# Swapping side chains on a nanobody against an imelysin-like protein

The target is an imelysin-like domain-containing protein from Alphaproteobacteria.

Target sequence: MILAALVGLLLVSNASFDPQLTAPMGLAAIQPGTQMSRHQKTAVLRPLIRSANDCVARAVAANPRFHKHEDAGEVNELIVVAMDACIDAMRAMISAHDRLFGEGSGEAFFMGPYLDVLPATVNKLVNDTTE

Starting nanobody (VHH), numbered sequentially along the chain: DVQLVESGGGSVQAGGSLRLSCAASGRTSSTIIMAWFRQAPGKEREFVVAIALVLGLRSYADSVKGRFTISVDNAKDTVYLQMNSLKPEDTAVYYCAARPLTPGGRPYYDYWGLGTQVTVSS

The predicted pose of the binder on its target:
Amino acid sequence: MILAALVGLLLVSNASFDPQLTAPMGLAAIQPGTQMSRHQKTAVLRPLIRSANDCVARAVAANPRFHKHEDAGEVNELIVVAMDACIDAMRAMISAHDRLFGEGSGEAFFMGPYLDVLPATVNKLVNDTTE
Amino acid sequence: DVQLVESGGGSVQAGGSLRLSCAASGRTSSTIIMAWFRQAPGKEREFVVAIALVLGLRSYADSVKGRFTISVDNAKDTVYLQMNSLKPEDTAVYYCAARPLTPGGRPYYDYWGLGTQVTVSS
Repeated sequence: MILAALVGLLLVSNASFDPQLTAPMGLAAIQPGTQMSRHQKTAVLRPLIRSANDCVARAVAANPRFHKHEDAGEVNELIVVAMDACIDAMRAMISAHDRLFGEGSGEAFFMGPYLDVLPATVNKLVNDTTE
Repeated sequence: DVQLVESGGGSVQAGGSLRLSCAASGRTSSTIIMAWFRQAPGKEREFVVAIALVLGLRSYADSVKGRFTISVDNAKDTVYLQMNSLKPEDTAVYYCAARPLTPGGRPYYDYWGLGTQVTVSS
């Protein structure tokens, strides 16, 4: 449910503003129990998701077996290998998801919508860059 | 393609234990998740447990939490299901399934074993 919306934001370059994100940080510091909006939670997660994706893309591009515009199935094997080098970034993303959306939600996000979209995201990153 | 072969099924009394194995062969290098499903007579197939091979993240159905444990060998080509404190309600054909890393929109699990019968009698 919530997980599909977060992955979708990785594929869209536009950020939407939520009026609840304009609350002053000083006032939030003195107000106990303030709940974050969905937009605020997404804004916290977006850079962590991007960091995990960028880590995987860099590791794929650095693999000696990688060739640009290679078949997507062959790139997917390199993605699986690359994920071992990116465990810290992925765990940071999963842990943040748990804190924002509840215990256990990060694992469901990772195993479902994140992995569903990751191949397309990484293929675009490694084939659209000059590196 | 991936081929999956389950073993270790059998009959056991309630409270007993069984250990299922699932051996994966073929083009397994893009497999990211291994899972167990089960199907009792007259019921739909239901999720039991999954493991993400890279991070070791595990997801259990509520009905088996604390009783079942999924694990994988060092080569990540054999997955085990340790089933403890078995109940008659656990009686089913247990299927191993594998999810390769594929572009979106696809069913989560492309590869399935033929299943192994587990029978728990009172």

All structures and outcomes here are computed predictions rather than laboratory measurements.

## CDR3 and the leucines of CDR2

The first variant, p.Arg99Leu in CDR3, is predicted to weaken binding. The binder's Arg99 forms a salt bridge with target Asp116 and a hydrogen bond to the backbone of target Met111. Leucine's uncharged hydrocarbon side chain can make neither, and it finds no lasting contact to replace them. The starting design remains the parent, the design on which the next variant is built and against which it is judged.

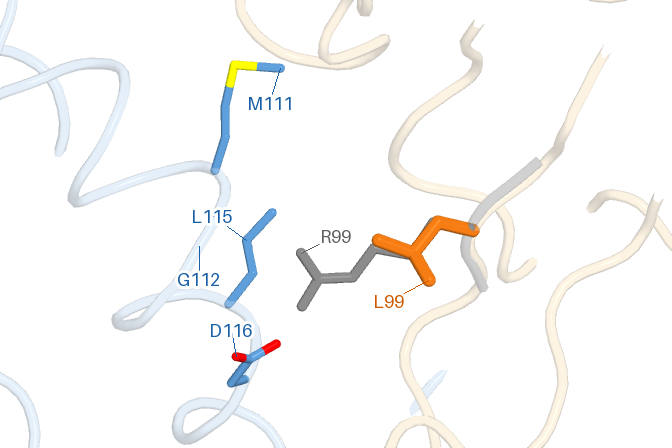
The p.Arg99Leu swap near target Met111 and Asp116, with the old side chain in gray, the new one in orange and target residues in blue. In every panel, a dashed line is a polar contact in that particular model; the text counts only contacts that most of the models share.

With p.Leu55Ile + p.Leu57Lys + p.Leu101Asp, the nanobody is predicted to bind far more weakly. In the parent's CDR2, Leu55 lies against target Ile87, Met90 and Phe110, and Leu57 against target Glu107 and Phe110. In CDR3, Leu101 nestles among target Asn76, Ile79, Val80 and Pro119, its backbone hydrogen-bonded to Asn76.

The variant cannot be placed reliably on the target, so its contacts are unknown. Putting charges into largely greasy surroundings is a plausible cause, though no single swap can be blamed.

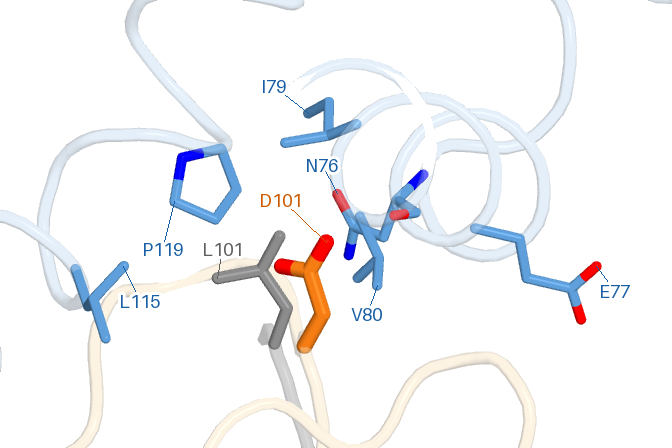
The p.Leu101Asp swap, with the variant laid onto the parent's pose, near target Asn76, Ile79, Val80 and Pro119.

## CDR1 and CDR2 around target Met83

The calculation disfavors p.Ile32Leu + p.Ile51Tyr + p.Leu55Pro. In CDR1, Leu32 keeps isoleucine's contact with target Leu115 and adds Met83, while CDR2 position 51 only grazes target Met111 with either side chain. Binder Pro55 retains target Ile87 and Phe110 and gains a backbone hydrogen bond to Arg91, but lets go of Met90. Elsewhere, binder Leu57 reaches target Ile94, and binder Ser29 loses its hydrogen bond to target Glu77. The losses may outweigh the gains, but the swaps cannot be judged separately.

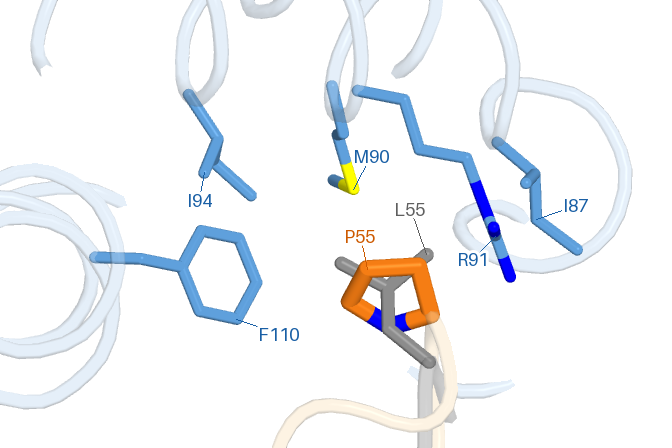
The p.Leu55Pro swap beside target Ile87, Met90, Arg91 and Phe110.

Next, p.Val54Leu in CDR2 is inferior by the score. The parent's valine rests against target Met83, and the longer leucine touches Asp84 as well. Bringing hydrocarbon up to a carboxylate offers little and may hinder its hydration, which could explain why the extra reach does not pay.

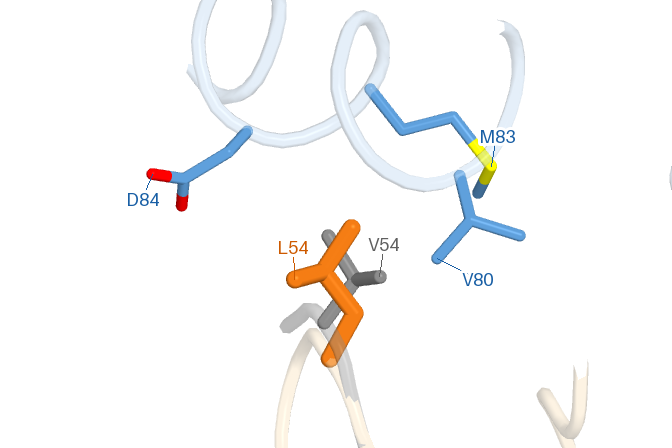
The p.Val54Leu swap with target Val80, Met83 and Asp84.

In CDR1, p.Ile32Met is predicted to weaken binding. Methionine preserves the contact with target Leu115 and extends to Val80 and Met83, so the contacts alone do not explain the result. One possibility is that a flexible methionine costs more to hold in place than a compact, branched isoleucine.

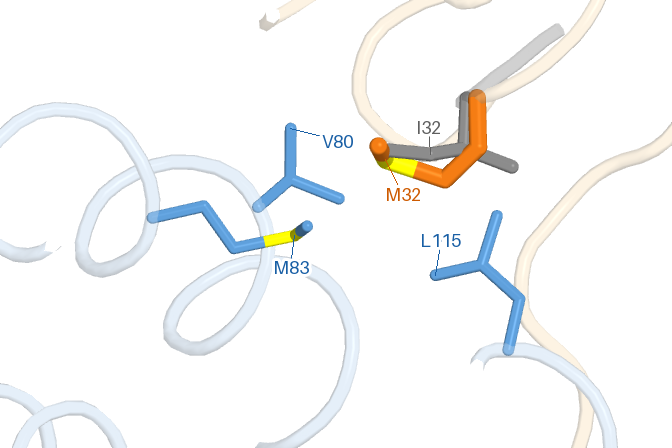
The p.Ile32Met swap with target Val80, Met83 and Leu115.

## Facing target Met111, Leu115 and Asp116

The CDR3 combination p.Arg99Tyr + p.Thr102Ser + p.Tyr108Thr is disfavored by the calculation. Binder Tyr99 hydrogen-bonds to target Asp116, but arginine's salt bridge and its bond to the target's Met111 backbone are gone. Binder Thr102 lightly brushes target Asn76, Asp116 and Pro119, whereas serine brushes only Asn76. Position 108 has no persistent contact before or after.

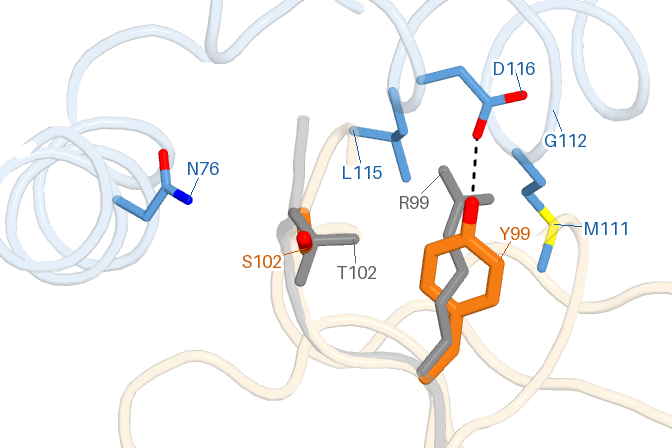
The p.Arg99Tyr and p.Thr102Ser swaps near target Asn76, Met111 and Asp116.

On its own, p.Arg99Tyr is inferior by the score. Here the tyrosine makes only glancing contact with target Asp116. This swap is therefore costly even without its earlier companions, probably because a neutral ring substitutes poorly for arginine's charge and hydrogen bonding.

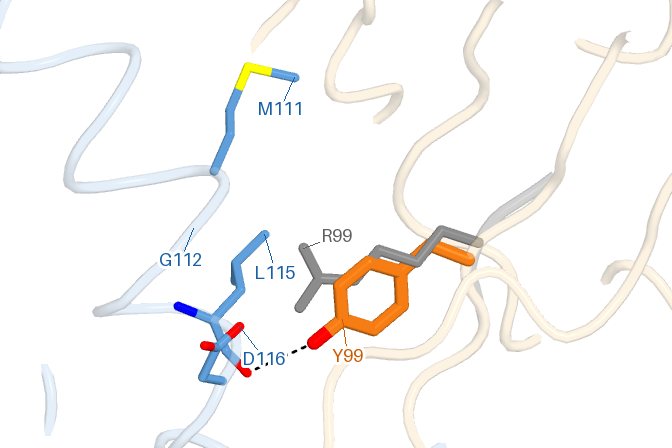
The lone p.Arg99Tyr swap beside target Met111, Leu115 and Asp116.

A variant carrying p.Ile33Thr in CDR1 is predicted to bind more weakly. Binder Ile33 sits against target Met111 and Leu115, while threonine just skims Met111. Threonine has similar branching but is smaller and carries a hydroxyl, which suggests that this spot rewards nonpolar bulk.

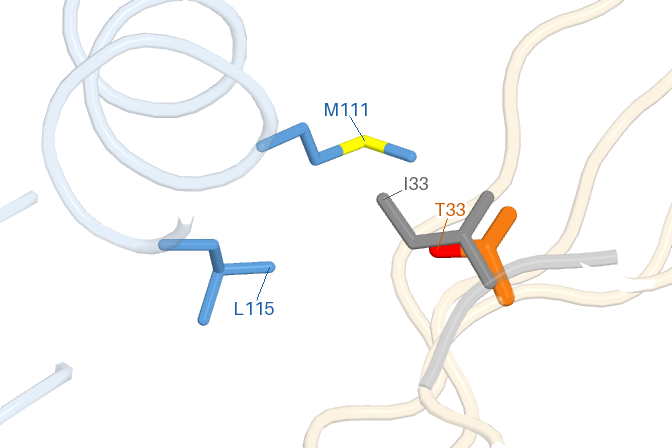
The p.Ile33Thr swap with target Met111 and Leu115.

## Along the CDR3 loop

The swap p.Pro103Asn is predicted to strengthen binding. The parent's proline has only faint contact with target Asn76 and Pro119, whereas asparagine forms a hydrogen bond to Asn76. An amide can both donate and accept hydrogen bonds, which likely suits this polar edge of the site. This variant becomes the parent.

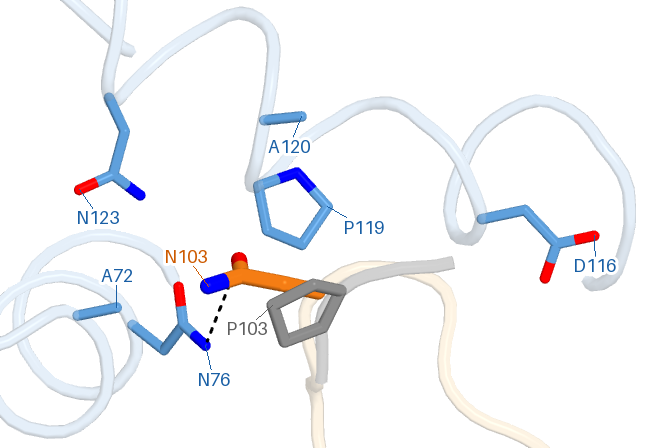
The p.Pro103Asn swap near target Asn76, Pro119 and Ala120.

Against that parent, p.Arg99Lys is disfavored by the calculation. Lysine keeps the salt bridge to target Asp116 but drops the hydrogen bond to the Met111 backbone, and binder Ile32 shifts from target Val80 to Met83. In this setting charge alone seems insufficient, perhaps because arginine's broad guanidinium group can bridge partners that lysine's amine cannot.

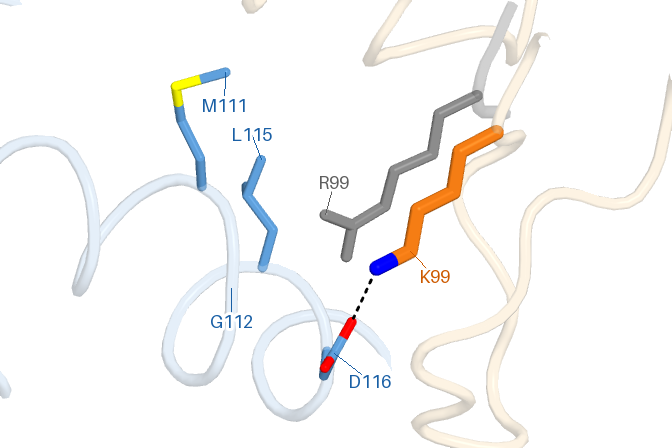
The p.Arg99Lys swap with target Met111, Gly112 and Asp116.

The variant p.Ile32Val + p.Gly105Pro + p.Pro107Gly is about level with the parent by the score. In CDR1, the shorter Val32 holds on to target Leu115 but gives up Val80. In CDR3, position 105 has no settled contact either way, and Gly107 gains a light touch on target Asp116. The effects may be small or may cancel, and none of these swaps is carried forward from this variant.

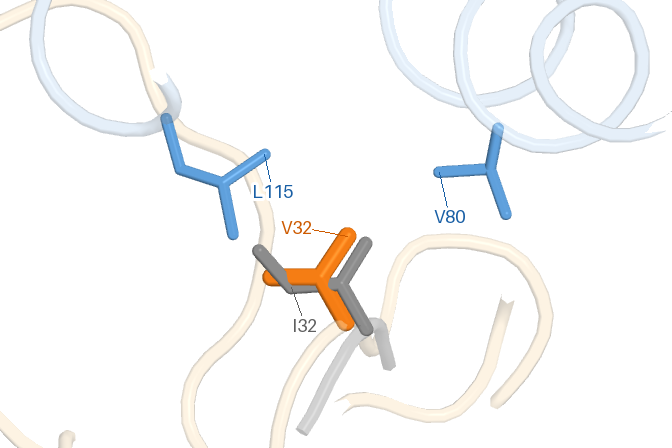
The p.Ile32Val swap beside target Val80 and Leu115.

## The surface around target Val80

In CDR2, p.Val54Tyr is predicted to weaken binding. Tyrosine leans on target Val80 instead of Met83. Binder Ile32 picks up target Met83 and binder Ser59 meets target Met111, but binder Asn103 loses its hydrogen bond to target Asn76. Taken with the leucine result, this suggests that position 54 is best filled by something small.

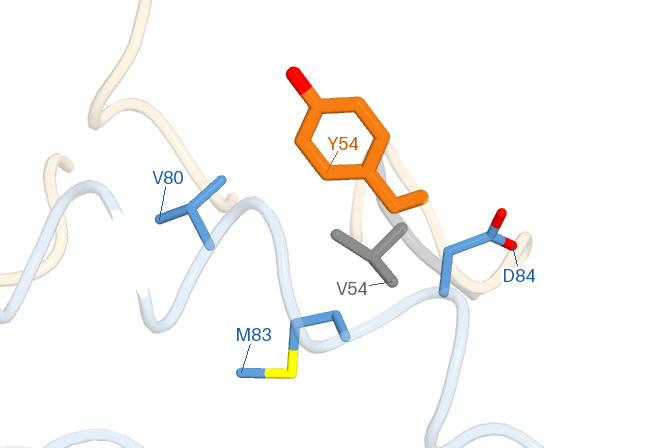
The p.Val54Tyr swap with target Val80, Met83 and Asp84.

The CDR1 swap p.Ile32Phe is far inferior by the score. The ring keeps target Leu115, leaves Val80, and reaches Met83 and Phe110. Those contacts look chemically reasonable and do not account for so large a drop. A rigid aromatic ring may simply fit poorly where the branched isoleucine sits.

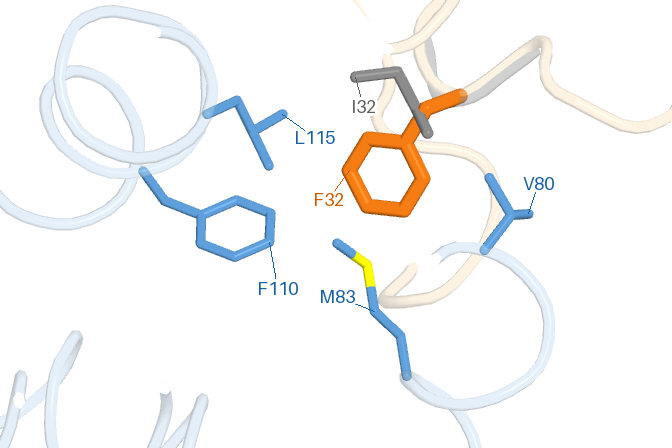
The p.Ile32Phe swap among target Val80, Met83, Phe110 and Leu115.

## The flanks of CDR2 and CDR3

With p.Arg58Pro + p.Arg99Lys + p.Gly105Pro, the nanobody is predicted to bind more tightly. In CDR2, Pro58 grazes target Glu107, as arginine does in the parent, and also Met111. In CDR3, Lys99 holds no stable contact, giving up arginine's links to target Met111 and Asp116, while Pro105 now brushes Asp116.

The neighbors change too. Binder Gly104 gains a backbone-to-backbone hydrogen bond with target Asp116, binder Ile32 adds target Met83, and binder Ala52 adds target Phe110, although binder Asn103 loses its bond to target Asn76. Proline restricts the backbone, so the loops may settle into a shape that makes Arg99 dispensable. The credit belongs to the combination, since Lys99 alone is disfavored and Pro105 appears earlier in a neutral variant. All three swaps pass into the new parent.

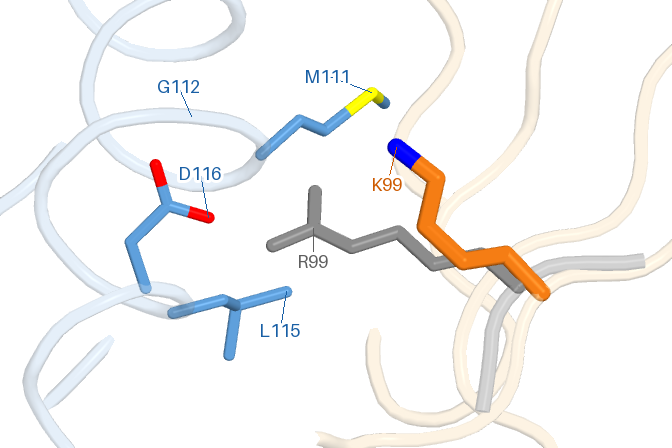
The p.Arg99Lys swap of this combination, near target Met111, Leu115 and Asp116.

Adding p.Gly56Arg in CDR2 gives a variant that is superior by the score. Neither glycine nor arginine engages the target consistently, and binder Leu55 loses its contact with target Ile87, so the contacts leave the gain unexplained. Replacing a flexible glycine might steady the loop, but that is conjecture. Arg56 is carried forward in the parent.

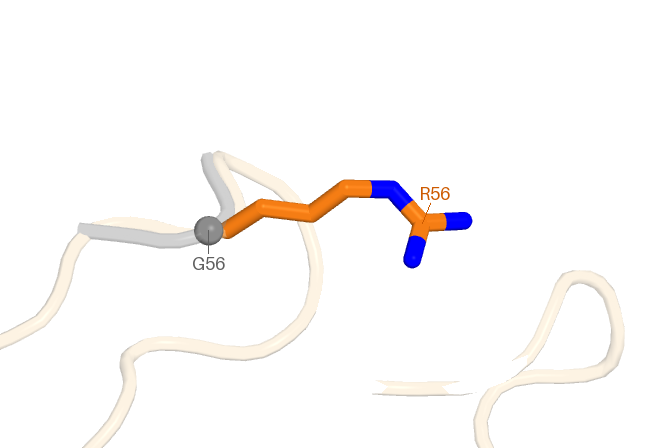
The p.Gly56Arg swap, with no target residue close enough to draw.

## The loops along target Glu107 to Asp116

The combination p.Ile33Val + p.Arg106Asn + p.Tyr108Leu is disfavored by the calculation. In CDR1, Val33 retains target Met111 but no longer reaches Leu115, and binder Leu57 trades target Phe110 for Ile94. The CDR3 swaps change little: position 106 still skims target Asp116, and position 108 stays unengaged. Lost nonpolar contact at position 33 would echo the threonine result, although valine is not tested alone.

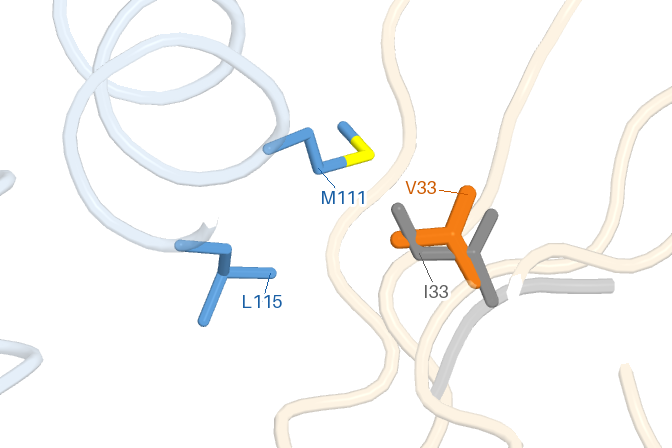
The p.Ile33Val swap beside target Met111 and Leu115.

Taken alone, p.Arg106Asn leaves predicted binding essentially unchanged. Either side chain makes only marginal contact with target Asp116, so the positive charge appears unimportant here. That points toward the other swaps, or their combination with this one, as the source of the previous loss. The parent keeps Arg106.

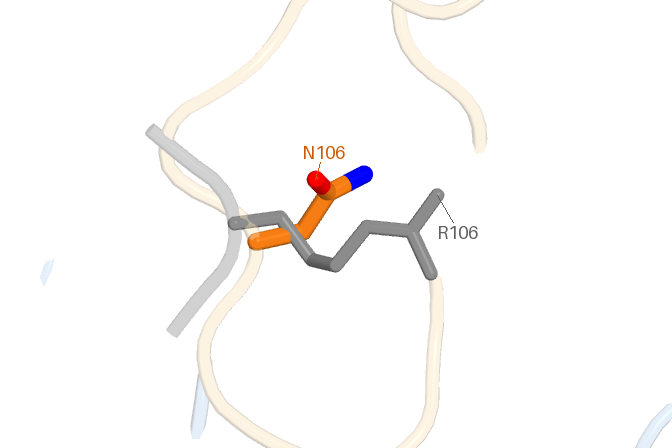
The p.Arg106Asn swap, with no target residue near enough to be shown.

The variant p.Ser30Gly + p.Thr31Ser + p.Leu57Thr is predicted to bind much more weakly. In CDR2, Leu57 spans target Glu107, Phe110 and Met111, but threonine keeps only Glu107. In CDR1, Ser30's light contacts with target Glu77 and Val80 disappear, as does Thr31's with Val80. Binder Ser29 also loses its hydrogen bond and close contact with target Glu77, and binder Ser59 leaves target Met111, although binder Leu55 regains target Ile87. Both loops seem to loosen, and their shares of the loss cannot be separated. The parent stays.

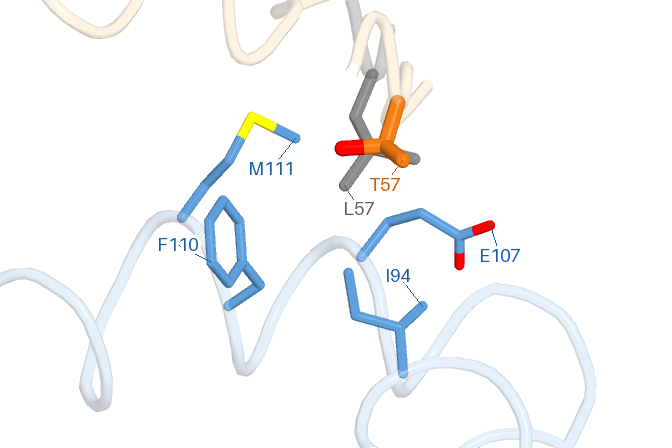
The p.Leu57Thr swap with target Ile94, Glu107, Phe110 and Met111.

## The whole interface

The best design overall carries p.Gly56Arg + p.Arg58Pro + p.Arg99Lys + p.Pro103Asn + p.Gly105Pro. It is far superior to the starting nanobody by the score, and its interface is modelled with confidence.

Final sequence: DVQLVESGGGSVQAGGSLRLSCAASGRTSSTIIMAWFRQAPGKEREFVVAIALVLRLPSYADSVKGRFTISVDNAKDTVYLQMNSLKPEDTAVYYCAAKPLTNGPRPYYDYWGLGTQVTVSS

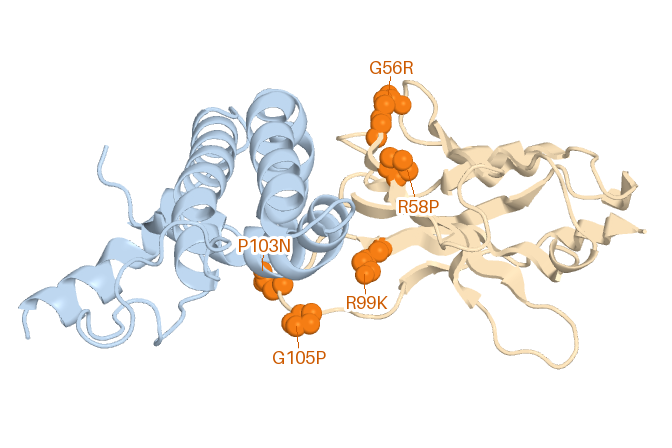
The final complex, with the target in pale blue, the binder in pale orange and side chains that differ from the start as orange spheres.

## What this target wants from a binder

The predictions favor aliphatic side chains fitted to the target's largely nonpolar helical face. In CDR1, Ile32 covers target Val80, Met83 and Leu115, and Ile33 covers target Met111 and Leu115. In CDR2, a compact Val54 meets target Met83, Asp84 and Ile87, while the binder's Ala52, Leu55 and Leu57 gather around target Phe110. In CDR3, Leu101 lies among target Asn76, Ile79, Val80, Leu115 and Pro119. The case for keeping these leucines rests on their contacts and on combined swaps only.

Polar links complete the favored interface. The binder's Arg27 and framework Lys76 form salt bridges with target Glu77 and Asp84, respectively, and binder Ser29 hydrogen-bonds to Glu77. The backbones of binder Leu55, Leu101 and Gly104 bond to target Arg91, Asn76 and Asp116, in that order. Asparagine is favored over proline at binder position 103, where it ends up bonded to the backbone of target Ala120. At position 99, arginine is preferred to every single replacement tried, and lysine is favored only alongside Pro58 and Pro105.

The calculations argue against enlarging binder position 54, putting methionine or especially phenylalanine at 32, or making 33 smaller and polar. More tentatively, they disfavor charged or polar replacements for binder Leu57 and Leu101. On this surface, predicted binding seems to depend more on how well a side chain fits than on how far it reaches.